Student: How does a small protein grip a surface that mixes greasy side chains, charged groups and exposed backbone? That is the problem at this site on a thioesterase superfamily protein from Oceanospirillales.

The target sequence is: MKKLDESNPEPRGELQLRVMARPADANPNGDISGGWLVTQMDTAASIVANRLSNGRTATMAIGDMSFVRPIKVGSVVCCYTHVISMGRSSVRIMVEVWSRMPEDEERQKVTEAEFVYVAIDDNRRIRSLEPRAPLVAAK

The starting minibinder, of 69 residues, is: MEVKILQKVKLGGNIVVAVLIIKDGIPRAFVHEYPEDDDLENLPFTPLPGATTMPTDEELEEIRKLLRQ

Backbone model:
Amino acid sequence: MKKLDESNPEPRGELQLRVMARPADANPNGDISGGWLVTQMDTAASIVANRLSNGRTATMAIGDMSFVRPIKVGSVVCCYTHVISMGRSSVRIMVEVWSRMPEDEERQKVTEAEFVYVAIDDNRRIRSLEPRAPLVAAK
Amino acid sequence: MEVKILQKVKLGGNIVVAVLIIKDGIPRAFVHEYPEDDDLENLPFTPLPGATTMPTDEELEEIRKLLRQ
Repeated sequence: MKKLDESNPEPRGELQLRVMARPADANPNGDISGGWLVTQMDTAASIVANRLSNGRTATMAIGDMSFVRPIKVGSVVCCYTHVISMGRSSVRIMVEVWSRMPEDEERQKVTEAEFVYVAIDDNRRIRSLEPRAPLVAAK
Repeated sequence: MEVKILQKVKLGGNIVVAVLIIKDGIPRAFVHEYPEDDDLENLPFTPLPGATTMPTDEELEEIRKLLRQ
């Protein structure tokens, strides 16, 4: 098995979201809004959380962000996820964000953070991840 | 009602906050980005997945108190 060193790291997890950062998403100085970035990360992880819960989830926690680097307009931004753990009602998911400008030789890790989701029912109250068969799904 | 700051980080010269509001057992999370010298009078939060309603005026005032500490 080939070991990777820090000079050639790879994203960990499954690619959930790949988008180009657009001028509309930028601050006046040309850097991509951090709010936009957090929203992309949450969207990517919520896809996984919704699948695992077989239904709806809500964001319950966001952990410390590390390796925060600016994203420039025109970068291709990729969100990778891997599941850290599952509780009775919750899913903990690590989100890694990587980006690359078209002219750059290497992609860069922008940040990573743990996102926590709780499964919710149709009244948005917390439910178990293993819901009883819903009326629609129990044909 | 419970209001928590989930994350507050400086990104690109602005502050990005994520907040959680729990009311009647219902969680709602939101994100807002603002410059360091913002007066926090206008807080146009973006809802995160699962949040189908915007913060109430009472909830926004609690958030302002937390952000001004």

Tutor: It meets the site with three strands and a loop. All structures and outcomes here are computed predictions, untested by experiment. Each mutant is compared with the parent sequence, meaning the best design so far.

Student: If K23V is made in the binder, is the result stronger or weaker?

Tutor: Neither; predicted binding is comparable. Position 23, on the second strand, makes no lasting target contact as lysine or valine. Lys23 stays.

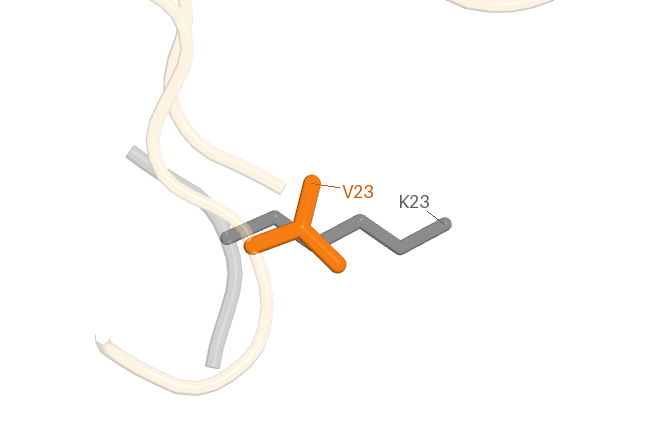
K23V is shown with the old side chain gray and the new one orange; target residues, otherwise blue, are too distant to be drawn. In every panel, a dashed line is a polar contact in that particular model; the description keeps to bonds found in a majority of the models.

Student: Should L48A be considered a downgrade?

Tutor: Yes, a large predicted downgrade. The binder's loop residue Leu48 rests against target Asp42 and Thr59. With alanine, the binder has no reliable placement, suggesting that it needs leucine's bulk there.

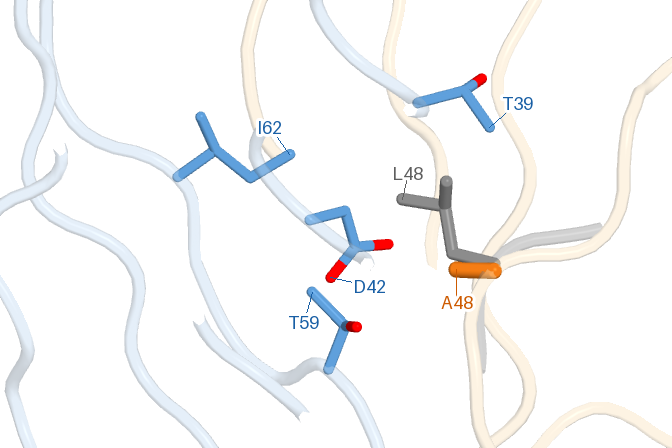
L48A is shown with target Thr39, Asp42, Thr59 and Ile62.

Student: Assume E33P is introduced. Is binding predicted to drop?

Tutor: Yes, it is predicted to drop sharply. Glu33, on the binder's third strand, hydrogen-bonds to target Ser33 and the backbone of Gly34 and Gly35. Proline lacks the carboxylate and may also distort the strand, which could explain why no convincing complex emerges.

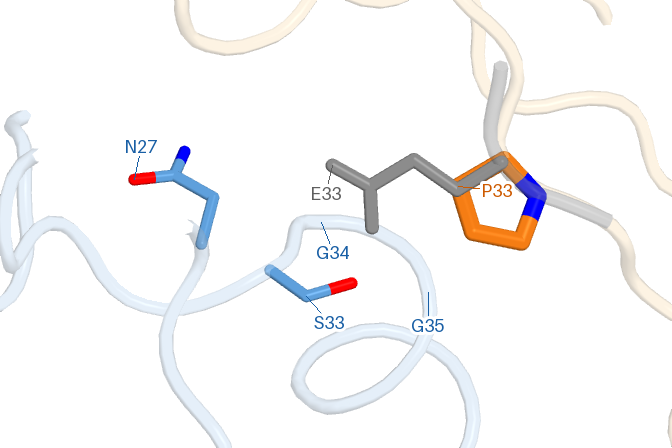
E33P is shown with target Asn27, Ser33, Gly34 and Gly35.

Student: What would you expect L6F/E33R to do to binding?

Tutor: I would expect it to weaken greatly. The binder's first-strand Leu6 lies against target Met60 and Ala61, and the mutant has no dependable pose. Phenylalanine may crowd that patch, and arginine is ill suited to replace a hydrogen-bond acceptor, but their effects cannot be separated.

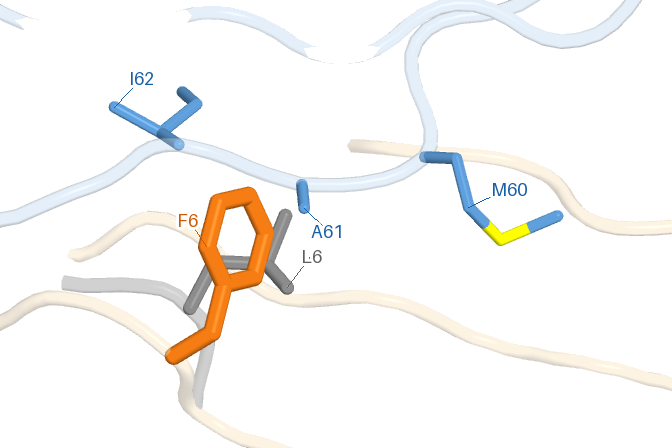
L6F, laid onto the earlier design's pose, is shown with target Met60, Ala61 and Ile62.

Student: Does A29Q make a stronger or weaker binder?

Tutor: Weaker, by prediction. Ala29, on the binder's third strand, sits against target Thr59. Glutamine leaves the docking uncertain, perhaps because it is too long for the gap.

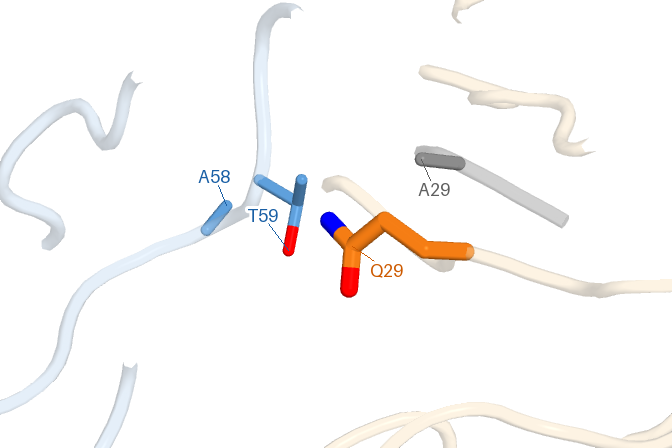
A29Q is shown with target Ala58 and Thr59.

Student: Is E33D a step down from the parent sequence?

Tutor: No, essentially a lateral move in the predictions. Aspartate keeps the hydrogen bonds to target Ser33 and the Gly34 backbone, though not the one to Gly35. The carboxylate seems to matter more than its reach. The binder keeps Glu33.

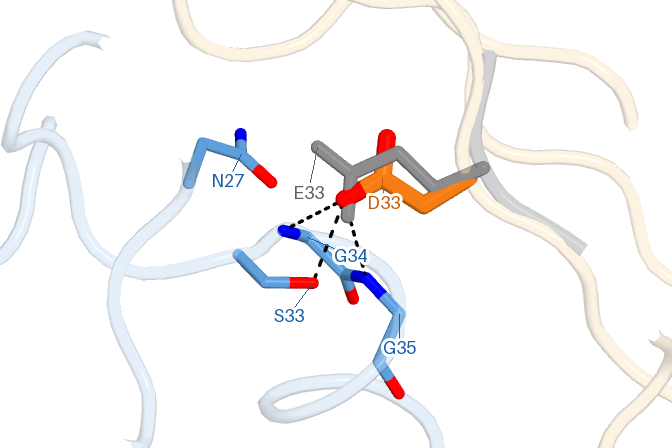
E33D is shown with target Asn27, Ser33, Gly34 and Gly35.

Student: With L6V, is binding predicted to fall?

Tutor: Yes, it is predicted to fall. Where leucine covers target Met60 and Ala61, valine only grazes Ile62. It is probably too short for this patch.

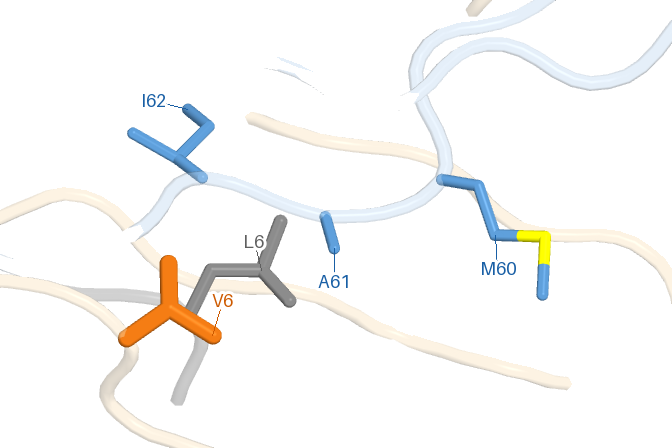
L6V is shown with target Met60, Ala61 and Ile62.

Student: What should L48Y do to binding, if anything?

Tutor: It is expected to weaken it severely. Leucine's fit against target Asp42 and Thr59 gives way to an unresolved pose. Since alanine also fares badly, this spot appears to suit a medium-sized aliphatic group.

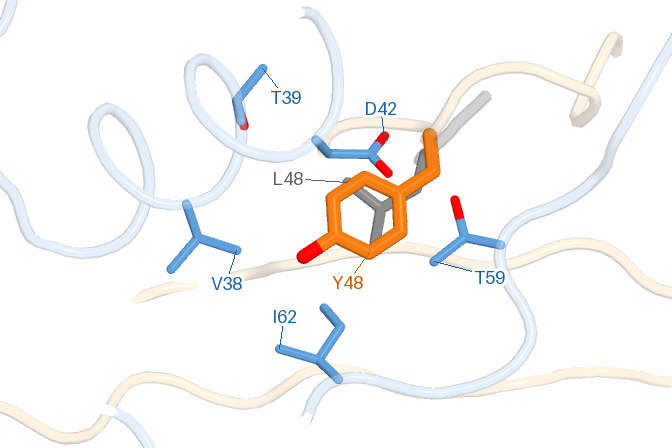
L48Y is shown with target Val38, Thr39, Asp42, Thr59 and Ile62.

Student: Would you call the L11H mutant stronger or weaker?

Tutor: Stronger, as modelled. On the binder's first strand, Leu11 touches target Gly34 and Val68, whereas histidine touches Gly34 and Phe67. Its flat ring may suit that aromatic neighbour. The backbone of binder Gly50 also gains a hydrogen bond to target Arg124. This mutant becomes the parent sequence.

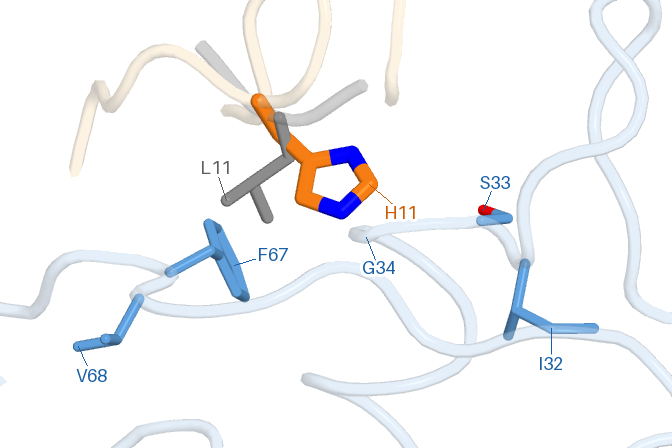
L11H is shown with target Ser33, Gly34, Phe67 and Val68.

Student: Does A29S count as a downgrade?

Tutor: No, it is predicted to be about level. Serine trades alanine's packing on target Thr59 for a hydrogen bond to that residue's backbone, while binder Gly50 loses its bond to target Arg124. A small polar group seems tolerated, but the binder keeps Ala29.

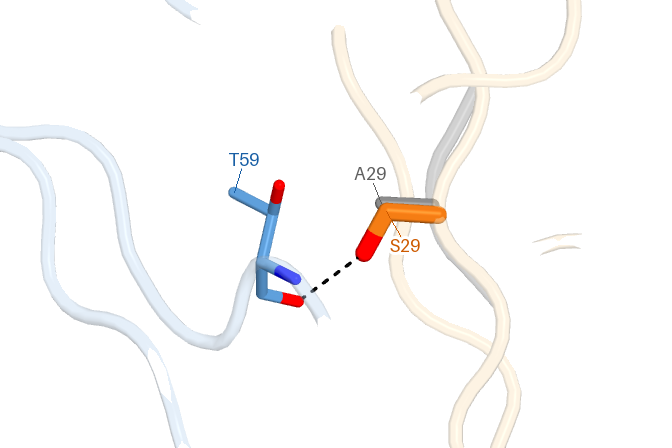
A29S is shown with target Thr59.

Student: Suppose Q7I is introduced. Does predicted binding drop?

Tutor: No, it is predicted to rise. In the parent sequence, first-strand Gln7 touches target Ile62 and hydrogen-bonds to the Gly63 backbone. Isoleucine instead nestles among target Val38, Ile62 and Met65, and binder Leu6 also reaches Ile62. Covering this greasy patch probably outweighs the lost bond. Q7I is carried forward.

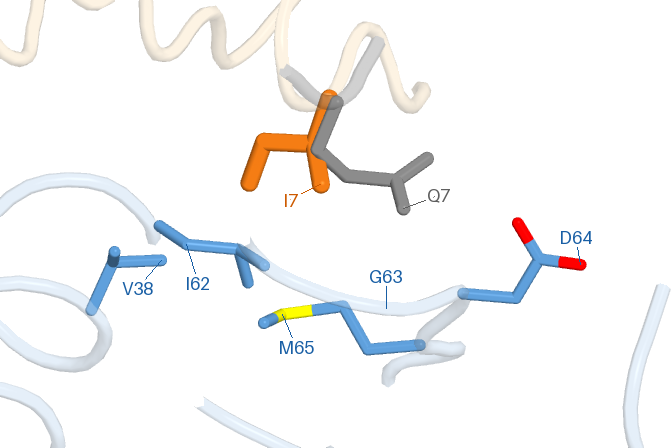
Q7I is shown with target Val38, Ile62, Gly63 and Met65.

Student: What do you expect I21V to do?

Tutor: Probably nothing; computed binding is about the same. Neither residue at this second-strand position steadily engages the target, and the binder retains Ile21.

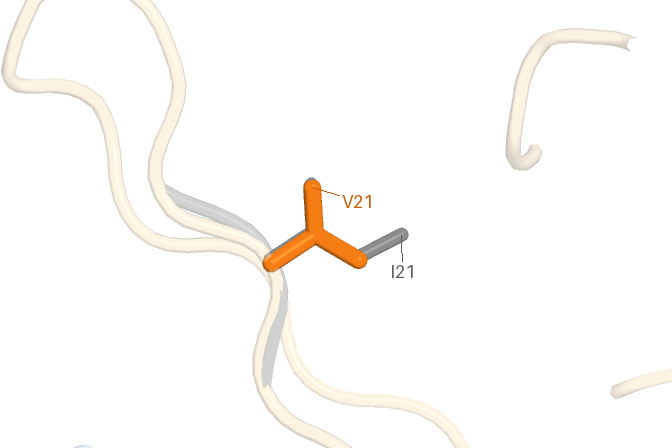
I21V is shown with no target residue near enough to be drawn.

Student: Is P49A/G50Y a stronger or weaker binder?

Tutor: Stronger in the predictions. In the binder's loop, Pro49 leans on target Asp42 and Ser46, whereas alanine makes a backbone hydrogen bond to Asp42. Binder Gly50 only brushes target Thr57, whereas tyrosine lies across Arg56, Thr57 and Ile120. Binder Val31 also shifts from target Gly35 to Val38, which binder Ile7 releases. Both edits enter the parent sequence, though this mutant alone cannot divide the credit.

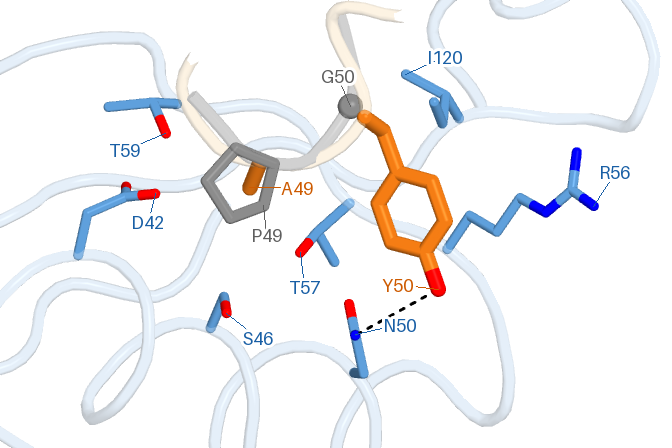
P49A/G50Y is shown with target Asp42, Ser46, Arg56, Thr57 and Ile120.

Student: Should Y50G be considered a downgrade from that?

Tutor: No, a predicted upgrade. Glycine gives up tyrosine's packing and merely skims target Thr57, Ala58, Ile120 and Arg124, but the backbone of binder Ala49 gains hydrogen bonds to target Thr59, including its main chain. A more flexible loop may settle closer. The reversion is kept, which isolates P49A as the helpful edit of the pair. A side chain can make extra contacts and still be a net cost.

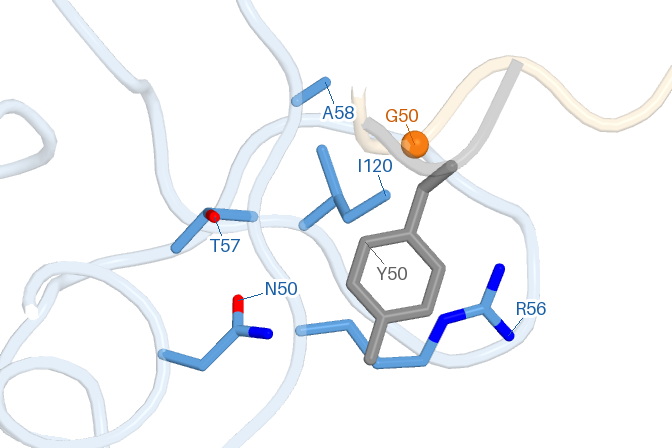
Y50G is shown with target Arg56, Thr57, Ala58 and Ile120.

Student: Assume L20A/L48V is introduced. Is binding predicted to decline?

Tutor: Yes, a decline is predicted. The binder's second-strand Leu20 touches target Met60, and alanine loses that contact. Binder Val48 still meets target Asp42 and Thr59, but neighbouring Ala49 loses a hydrogen bond to Thr59. Either shortening could be responsible, and neither is kept.

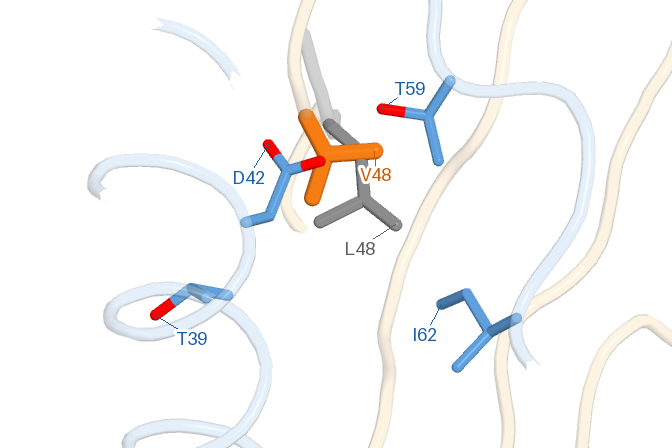
L48V is shown with target Thr39, Asp42, Thr59 and Ile62.

Student: What would you expect from V16S/A29N?

Tutor: Much weaker predicted binding. On the binder's second strand, Ser16 keeps valine's contact with target Gly34 and adds a hydrogen bond to the Gly35 backbone. Binder Asn29 bonds to the backbone of target Thr59, in place of alanine's packing. However, binder Leu6 slips from target Ala61 to Ile62, and binder His11 and Pro27 lose target Gly34 and Met60, respectively. The new bonds may not repay the disturbed packing and the cost of stripping water from polar groups, though neither edit can be blamed alone. The parent sequence stands.

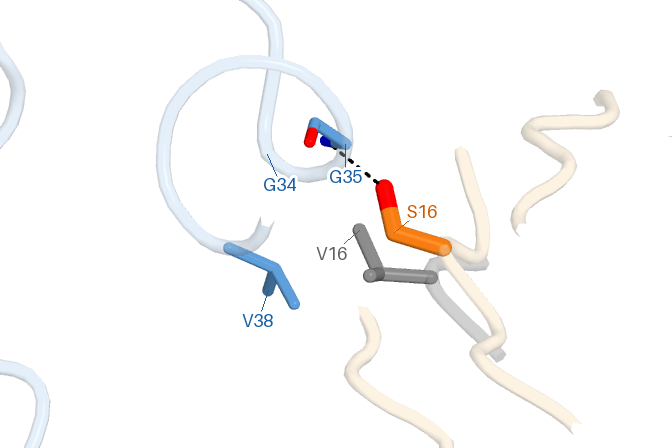
V16S is shown with target Gly34, Gly35 and Val38.

Student: Which design is best overall?

Tutor: The one carrying Q7I/L11H/P49A. It is predicted to bind far better than the start, with a confidently modelled interface.

Its sequence is: MEVKILIKVKHGGNIVVAVLIIKDGIPRAFVHEYPEDDDLENLPFTPLAGATTMPTDEELEEIRKLLRQ

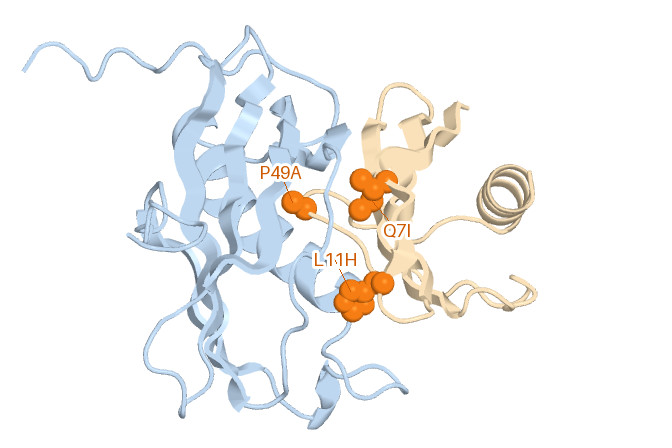
The final complex is shown with the target pale blue, the binder pale orange and the side chains that differ from the start as orange spheres.

Student: So what does this target want from a binder?

Tutor: The predictions favor a largely nonpolar strand face. Binder Leu6, Leu20, Ile22 and Pro27 gather around target Met60, and binder Ile7 covers target Ile62 and Met65. They also favor histidine at binder position 11, beside target Phe67, and a carboxylate at 33, for target Ser33 and the adjoining glycine backbone. Binder position 29 does best small, as alanine or serine.

In the binder's loop, they favor leucine at 48 against target Asp42 and Thr59, followed by alanine and glycine, which appear to let the backbone pair with Thr59.

They argue against shortening binder Leu6, putting alanine or tyrosine at 48, proline at 33 or glutamine at 29, and making 16 and 29 polar together, even when that adds hydrogen bonds.